The target is the sulfur carrier subunit of molybdopterin synthase from Alphaproteobacteria, or possibly one domain of it. The binder, a nanobody, covers several strands, their neighboring loops and the C-terminal tail.

Target sequence: MKIKLEFFGPVRDRIGDYPATLTLDACPQTLDALVATLAGQLENGGVLLDPHLRIAINDQLVTRQQTLTLGEGAHIAVLSPFSGG

Starting nanobody: QVQLQESGGGLVQAGGSLRLSCAASERITSDDDFGWYRQAPGKEREFVATIVRGDMTVYADSVKGRFTISRDNAKNTVYLQMNSLKPEDTAVYYCAARLFLRGLISDYWGQGTQVTVSS

Structures and outcomes here are computed, not measured, so every effect on binding is at best an informed guess. Residues are numbered sequentially along each chain, without an antibody scheme. Each variant is compared with the working design, initially the starting nanobody.

## Variant 1

Problem: What do Gly35Met in CDR1 and Asp107Gln in CDR3 do?

Solution: Predicted affinity decreases, and no reliable pose emerges. Binder Gly35 grazes target Phe82, while Asp107 rests against that ring and hydrogen-bonds to target Ser83. Either larger side chain might crowd the tail.

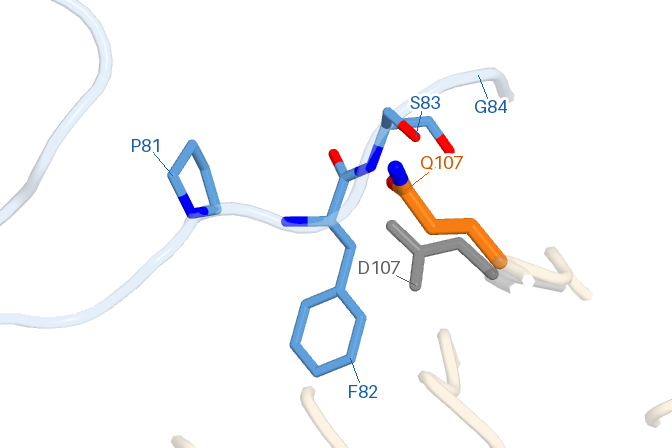
Asp107Gln is overlaid on the earlier pose, with the old side chain gray, the new one orange and target Pro81 through Gly84 blue. These views use one predicted model apiece and draw its polar contacts as dashes; the text goes by what most predictions agree on, which may be fewer bonds.

## Variant 2

Problem: How do Val52Ile in CDR2 and Arg98Tyr in CDR3 fare?

Solution: The calculation disfavors them and leaves the placement uncertain. Binder Val52 touches target Phe8, and Arg98 hydrogen-bonds to the backbone of target Ser80 and Pro81. Tyrosine may not reproduce those bonds, though neither substitution is tested alone.

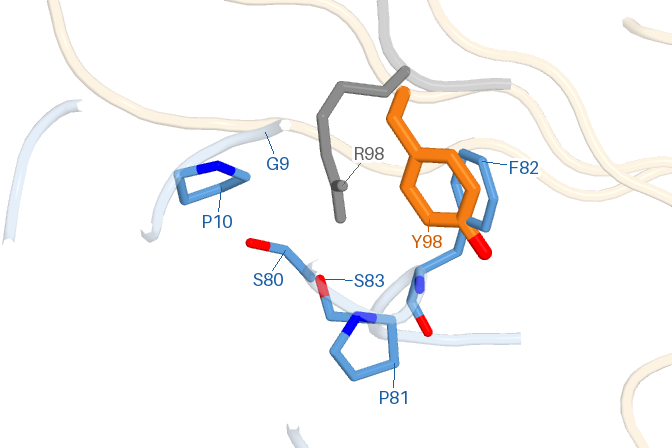
Arg98Tyr is superimposed on the earlier pose near target Pro10, Ser80, Pro81 and Phe82.

## Variant 3

Problem: What follows from Met56Arg in CDR2 and Ile105Asn in CDR3?

Solution: The modelled interaction gets stronger, and both enter the working design. Methionine lies against target Phe8 and Ala77. Arginine keeps the Phe8 contact, reaches target His75 and forms salt bridges with target Glu6 and Asp59. Binder position 105 has no steady contact before or after, so charge pairing is the likelier, though unisolated, explanation.

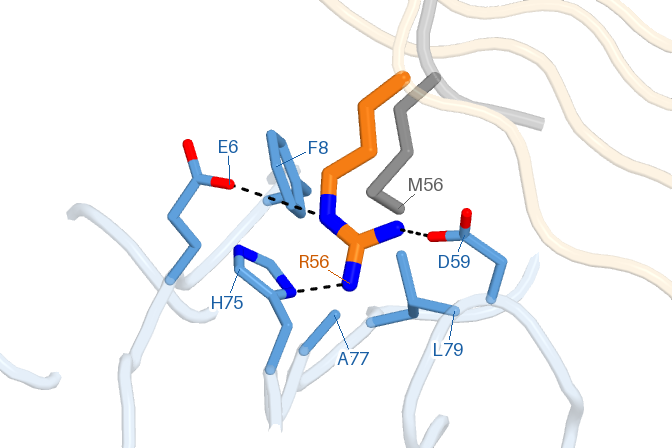
Met56Arg appears among target Glu6, Phe8, Asp59 and His75.

## Variant 4

Problem: What about Arg56Lys, Tyr59Arg, Arg98Lys and Asp107Arg together?

Solution: This variant scores far below the working design and lacks a dependable pose. It alters the binder's salt-bridging Arg56, its tail-holding Arg98 and Asp107, and Tyr59, whose backbone pairs with target Asp59 and Leu61. Lysine keeps arginine's charge without its broad hydrogen-bonding group, but no single substitution can be blamed.

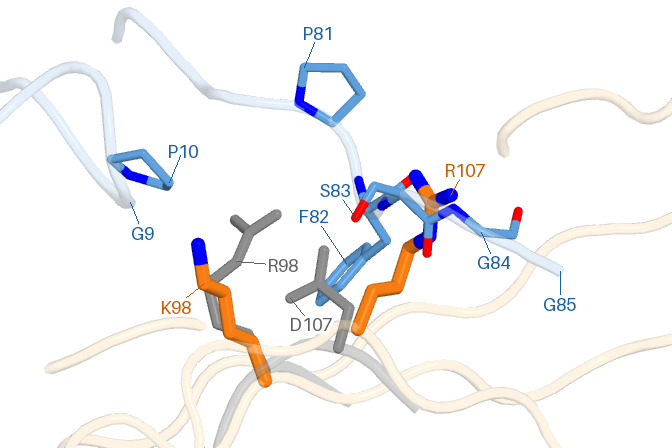
Arg98Lys and Asp107Arg are overlaid on the earlier pose beside target Pro10 and Pro81 through Gly85.

## Variant 5

Problem: What does Phe100Lys in CDR3 do alone?

Solution: Predicted affinity is essentially unchanged, so the working design stays. Neither side chain makes lasting contact with the target.

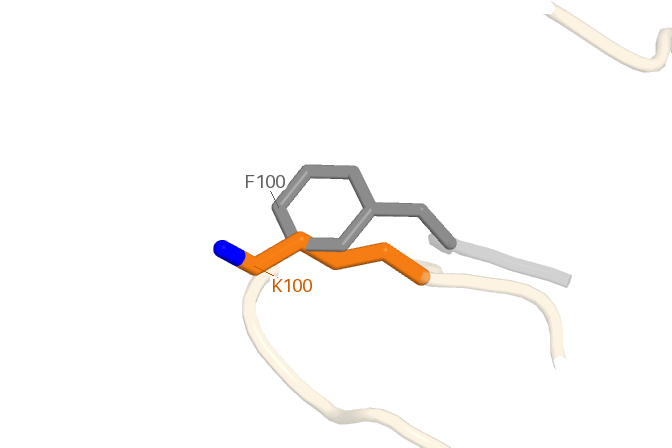
Phe100Lys is shown with no target residue near enough to draw.

## Variant 6

Problem: How does Asp33Glu in CDR1 compare?

Solution: It is predicted to bind better and is kept. Both acids touch target Phe82, but glutamate also hydrogen-bonds to the backbone of target Gly9. Its extra methylene probably provides the reach while preserving the charge.

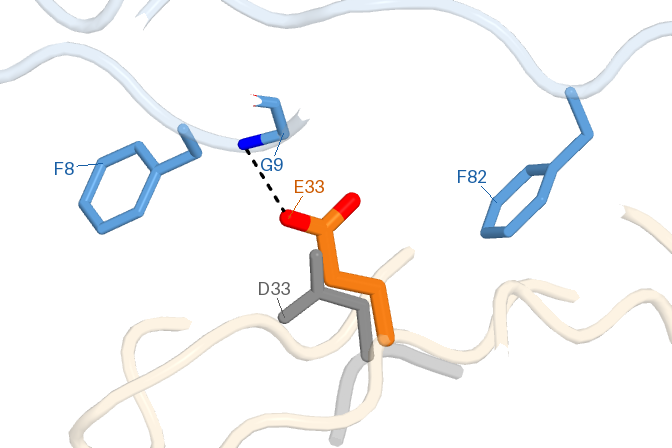
Asp33Glu sits beside target Phe8, Gly9 and Phe82.

## Variant 7

Problem: What happens with Glu33Gln and Tyr59Phe?

Solution: The modelled interaction gets weaker. Binder Phe59 retains the backbone bonds to target Asp59 and Leu61, whereas Gln33 loses the bond to target Gly9. A neutral amide may be a poorer acceptor there, although the missing tyrosine hydroxyl could also matter.

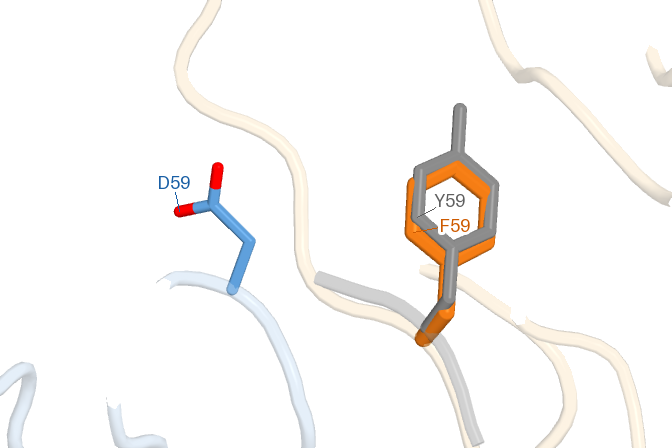
Tyr59Phe is drawn with target Asp59.

## Variant 8

Problem: What is the effect of Val58Glu in CDR2?

Solution: Predicted affinity decreases sharply. Valine nestles among target Ala56, Asp59, Leu61 and Leu79. Glutamate brings a negative charge into this largely nonpolar patch, close to the acidic Asp59, so repulsion and the cost of shedding water are likely causes. The binder also loses Tyr59's backbone pairing and Asp61's hydrogen bond to target Gln60.

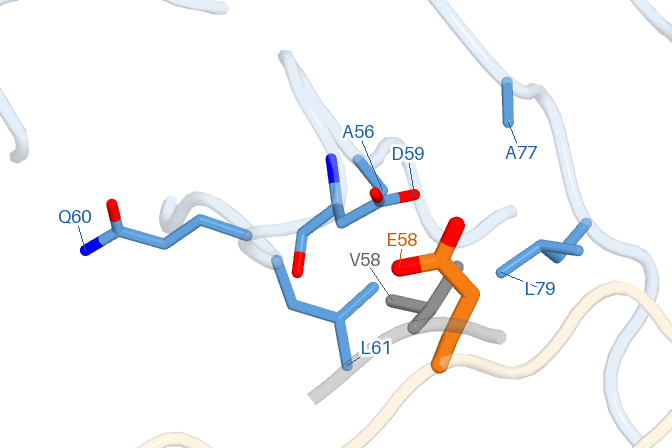
Val58Glu faces target Ala56, Asp59, Leu61 and Leu79.

## Variant 9

Problem: Where do Glu33Asp and Ser106Asn rank?

Solution: They score below the working design. The shorter acid gives up the bond to target Gly9, mirroring variant 6, while CDR3 position 106 has no stable contact in either form.

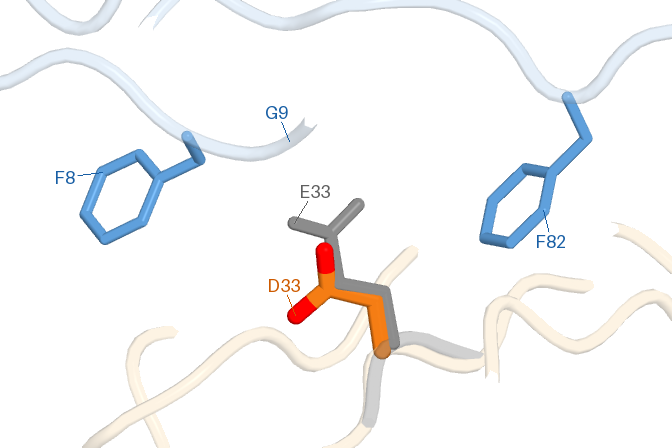
Glu33Asp is shown near target Phe8, Gly9 and Phe82.

## Variant 10

Problem: What comes of Glu33Phe with Tyr59Trp?

Solution: The pair is strongly disfavored by the calculation, with no trustworthy placement. Phenylalanine's side chain cannot hydrogen-bond to target Gly9, and tryptophan might disturb the backbone pairing with target Asp59 and Leu61.

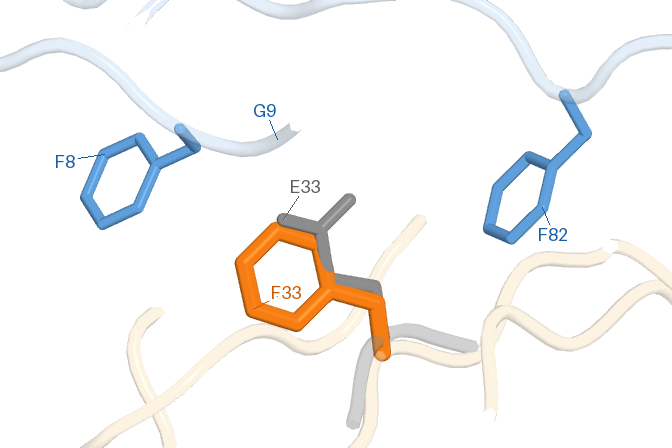
Glu33Phe appears with target Phe8, Gly9 and Phe82.

## Variant 11

Problem: How do Glu33Trp, Phe34Leu, Arg98Leu and Asp107Leu perform?

Solution: The variant is predicted to bind far worse, and its pose is unresolved. Binder Phe34 only skims target Phe82, but the other replaced residues hydrogen-bond to target Gly9, Ser80, Pro81 and Ser83. Hydrophobic replacements plausibly leave those polar groups without partners.

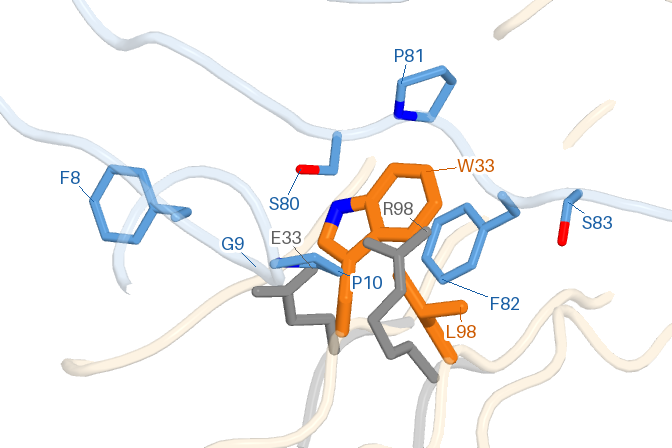
Arg98Leu and Glu33Trp are superimposed on the earlier pose near target Gly9 and Ser80 through Ser83.

## Variant 12

Problem: What does Asp107His do by itself?

Solution: Predicted affinity decreases. Histidine keeps the contact with target Phe82 and the bonds to target Ser83, so local contacts do not explain the result. The effect may be indirect, since binder Glu33 and Arg45 lose their bonds to the backbone of target Gly9 and Gly85, respectively.

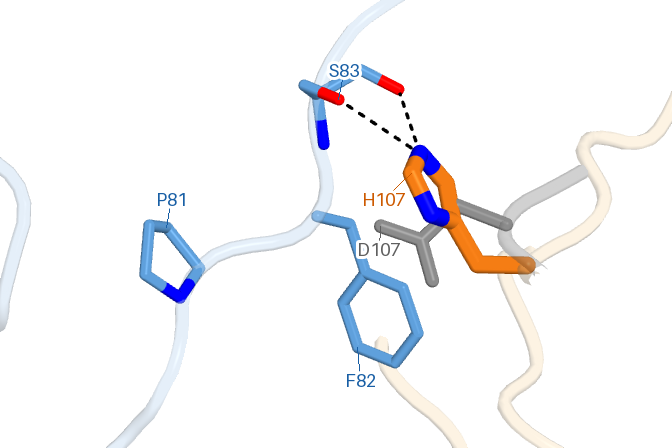
Asp107His lies alongside target Pro81, Phe82 and Ser83.

## Variant 13

Problem: How do Phe34Ile and Val52Phe fare?

Solution: They weaken the modelled interaction. Binder position 34 stays at the fringe of target Phe82, while Phe52 keeps target Phe8 and adds target Leu79. More contact need not mean a better fit, and the cause remains unclear.

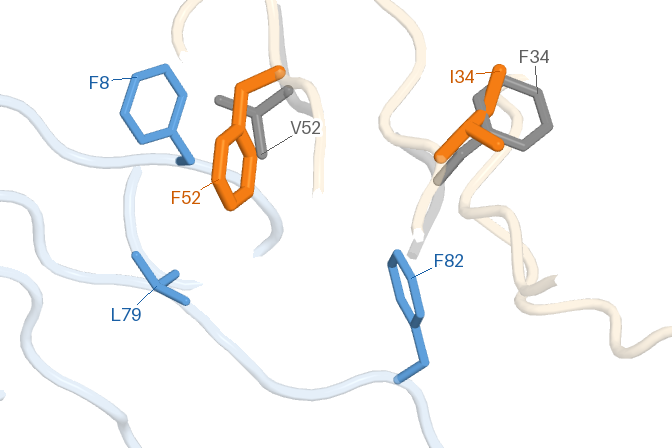
Val52Phe and Phe34Ile are drawn with target Phe8, Leu79 and Phe82.

## Variant 14

Problem: What about Thr57Arg in CDR2 and Ala96Trp in CDR3?

Solution: The pair scores far below the working design and cannot be placed reliably. Binder Thr57 only brushes target Asp59, but Ala96 sits directly against target Phe82, where tryptophan may have no room.

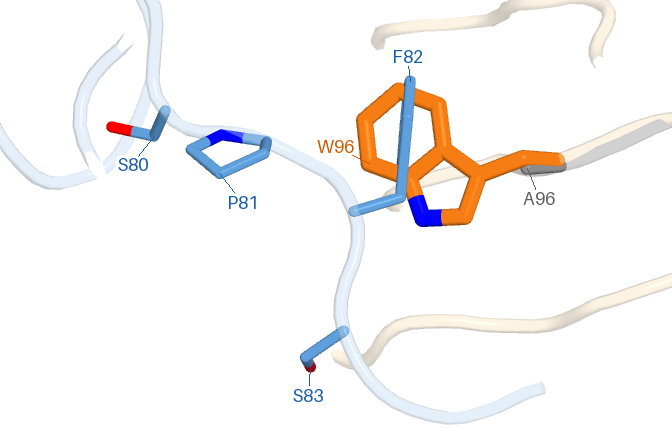
Ala96Trp is overlaid on the earlier pose beside target Ser80 through Ser83.

## Variant 15

Problem: What happens when Ala97Phe accompanies Phe100Lys in CDR3?

Solution: Predicted affinity increases, and both are carried forward. Binder position 97 still hardly meets target Phe82, but Lys100 now forms a salt bridge with target Asp13, and binder Asn105 touches target Pro10. The bonds to target Gly9 and Gly85 disappear. Since Phe100Lys alone is neutral in variant 5, Phe97 may help by repositioning the loop.

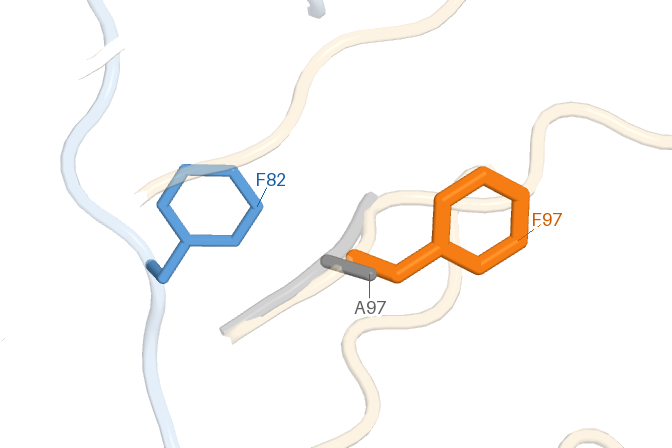
Ala97Phe is shown with target Phe82.

## Variant 16

Problem: What results from Val58Tyr, Tyr59Pro, Phe97Ala and Asn105Thr?

Solution: The calculation favors this set, which becomes the working design. Binder Tyr58 covers the same patch as valine, Pro59 gives up the backbone pairing, and Thr105 leaves target Pro10. Binder Glu33 regains target Gly9 and Phe47 meets target Arg54, while binder Arg56 and Asp61 shed contacts. This mixed exchange offers no clear explanation.

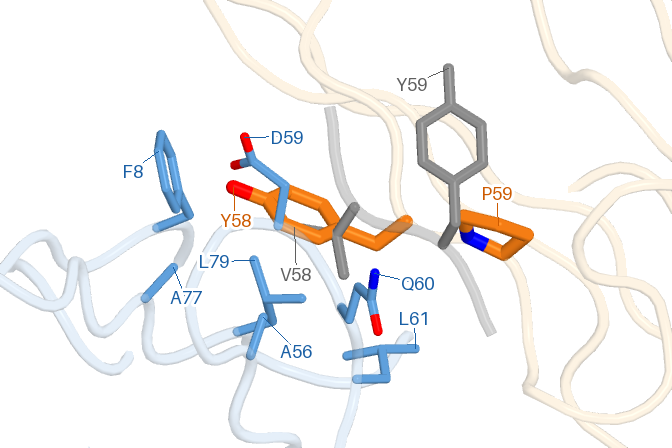
Val58Tyr and Tyr59Pro appear near target Ala56, Asp59, Leu61 and Leu79.

## Variant 17

Problem: How do Glu33Tyr, Tyr58Phe, Pro59Leu and Ala96Asp compare?

Solution: The modelled interaction gets much weaker, with no convincing pose. Binder Asp96 would put a charge against target Phe82, and Tyr33 replaces the acid bonded to target Gly9. Either could be costly, as could the substitutions beside target Leu61.

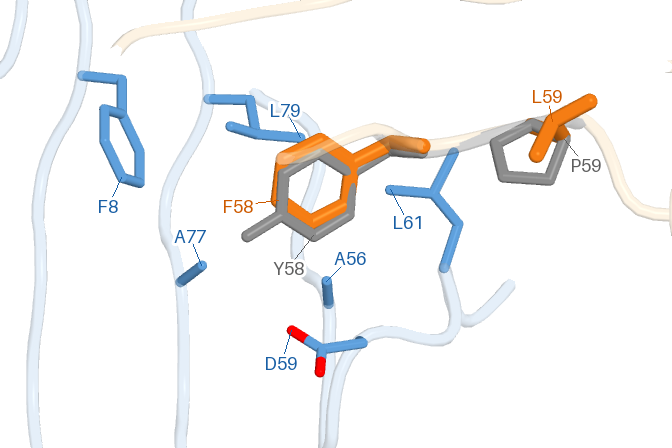
Tyr58Phe and Pro59Leu are superimposed on the earlier pose near target Ala56, Asp59, Leu61 and Leu79.

## Variant 18

Problem: What do Tyr58Val and Ala97Phe do together?

Solution: The variant is predicted to bind better, and both substitutions stay. Their own contacts are unchanged, but binder Lys100 recovers its salt bridge with target Asp13, and Arg56 settles against target Asp59 and His75. The bond to target Gly9 is lost again. The resemblance to variant 15 suggests that Phe97 shapes CDR3, though its effect is not isolated.

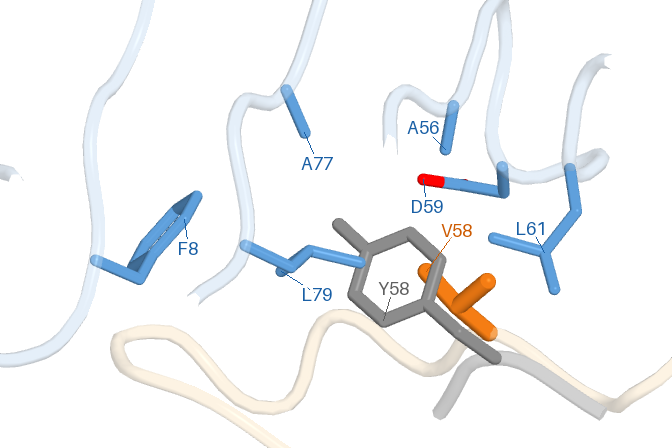
Tyr58Val sits among target Ala56, Asp59, Leu61 and Leu79.

## What the target wants

Variant 18 is the best overall, scoring far above the start with a confidently predicted interface. It carries Asp33Glu, Met56Arg, Tyr59Pro, Ala97Phe, Phe100Lys and Ile105Thr.

Final nanobody: QVQLQESGGGLVQAGGSLRLSCAASERITSDDEFGWYRQAPGKEREFVATIVRGDRTVPADSVKGRFTISRDNAKNTVYLQMNSLKPEDTAVYYCAFRLKLRGLTSDYWGQGTQVTVSS

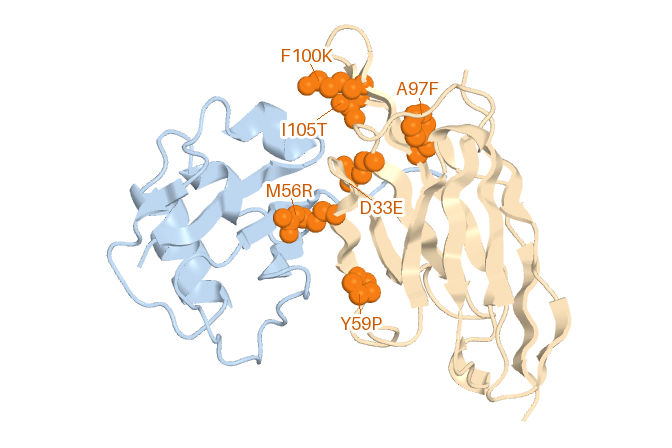
The final complex shows the target in pale blue, the binder in pale orange and the side chains that differ from the start as orange spheres.

The predictions favor enclosing target Phe82 with the binder's aromatic Tyr37 and Trp109 and small Ala96, while binder Arg98 and Asp107 hydrogen-bond to the tail's backbone. Glutamate is preferred at binder position 33, although its bond to target Gly9 comes and goes.

Across the strands, they favor compact, nonpolar valines at binder positions 52 and 58, with positive Arg53 and Arg56 facing the target's acids. Binder Lys100 reaches target Asp13 in designs that also carry Phe97.

The calculation argues directly against glutamate at binder position 58 and histidine at 107. Less certainly, because the substitutions come in groups, it disfavors aromatics at 33, bulk or charge at 96, and replacing Arg98.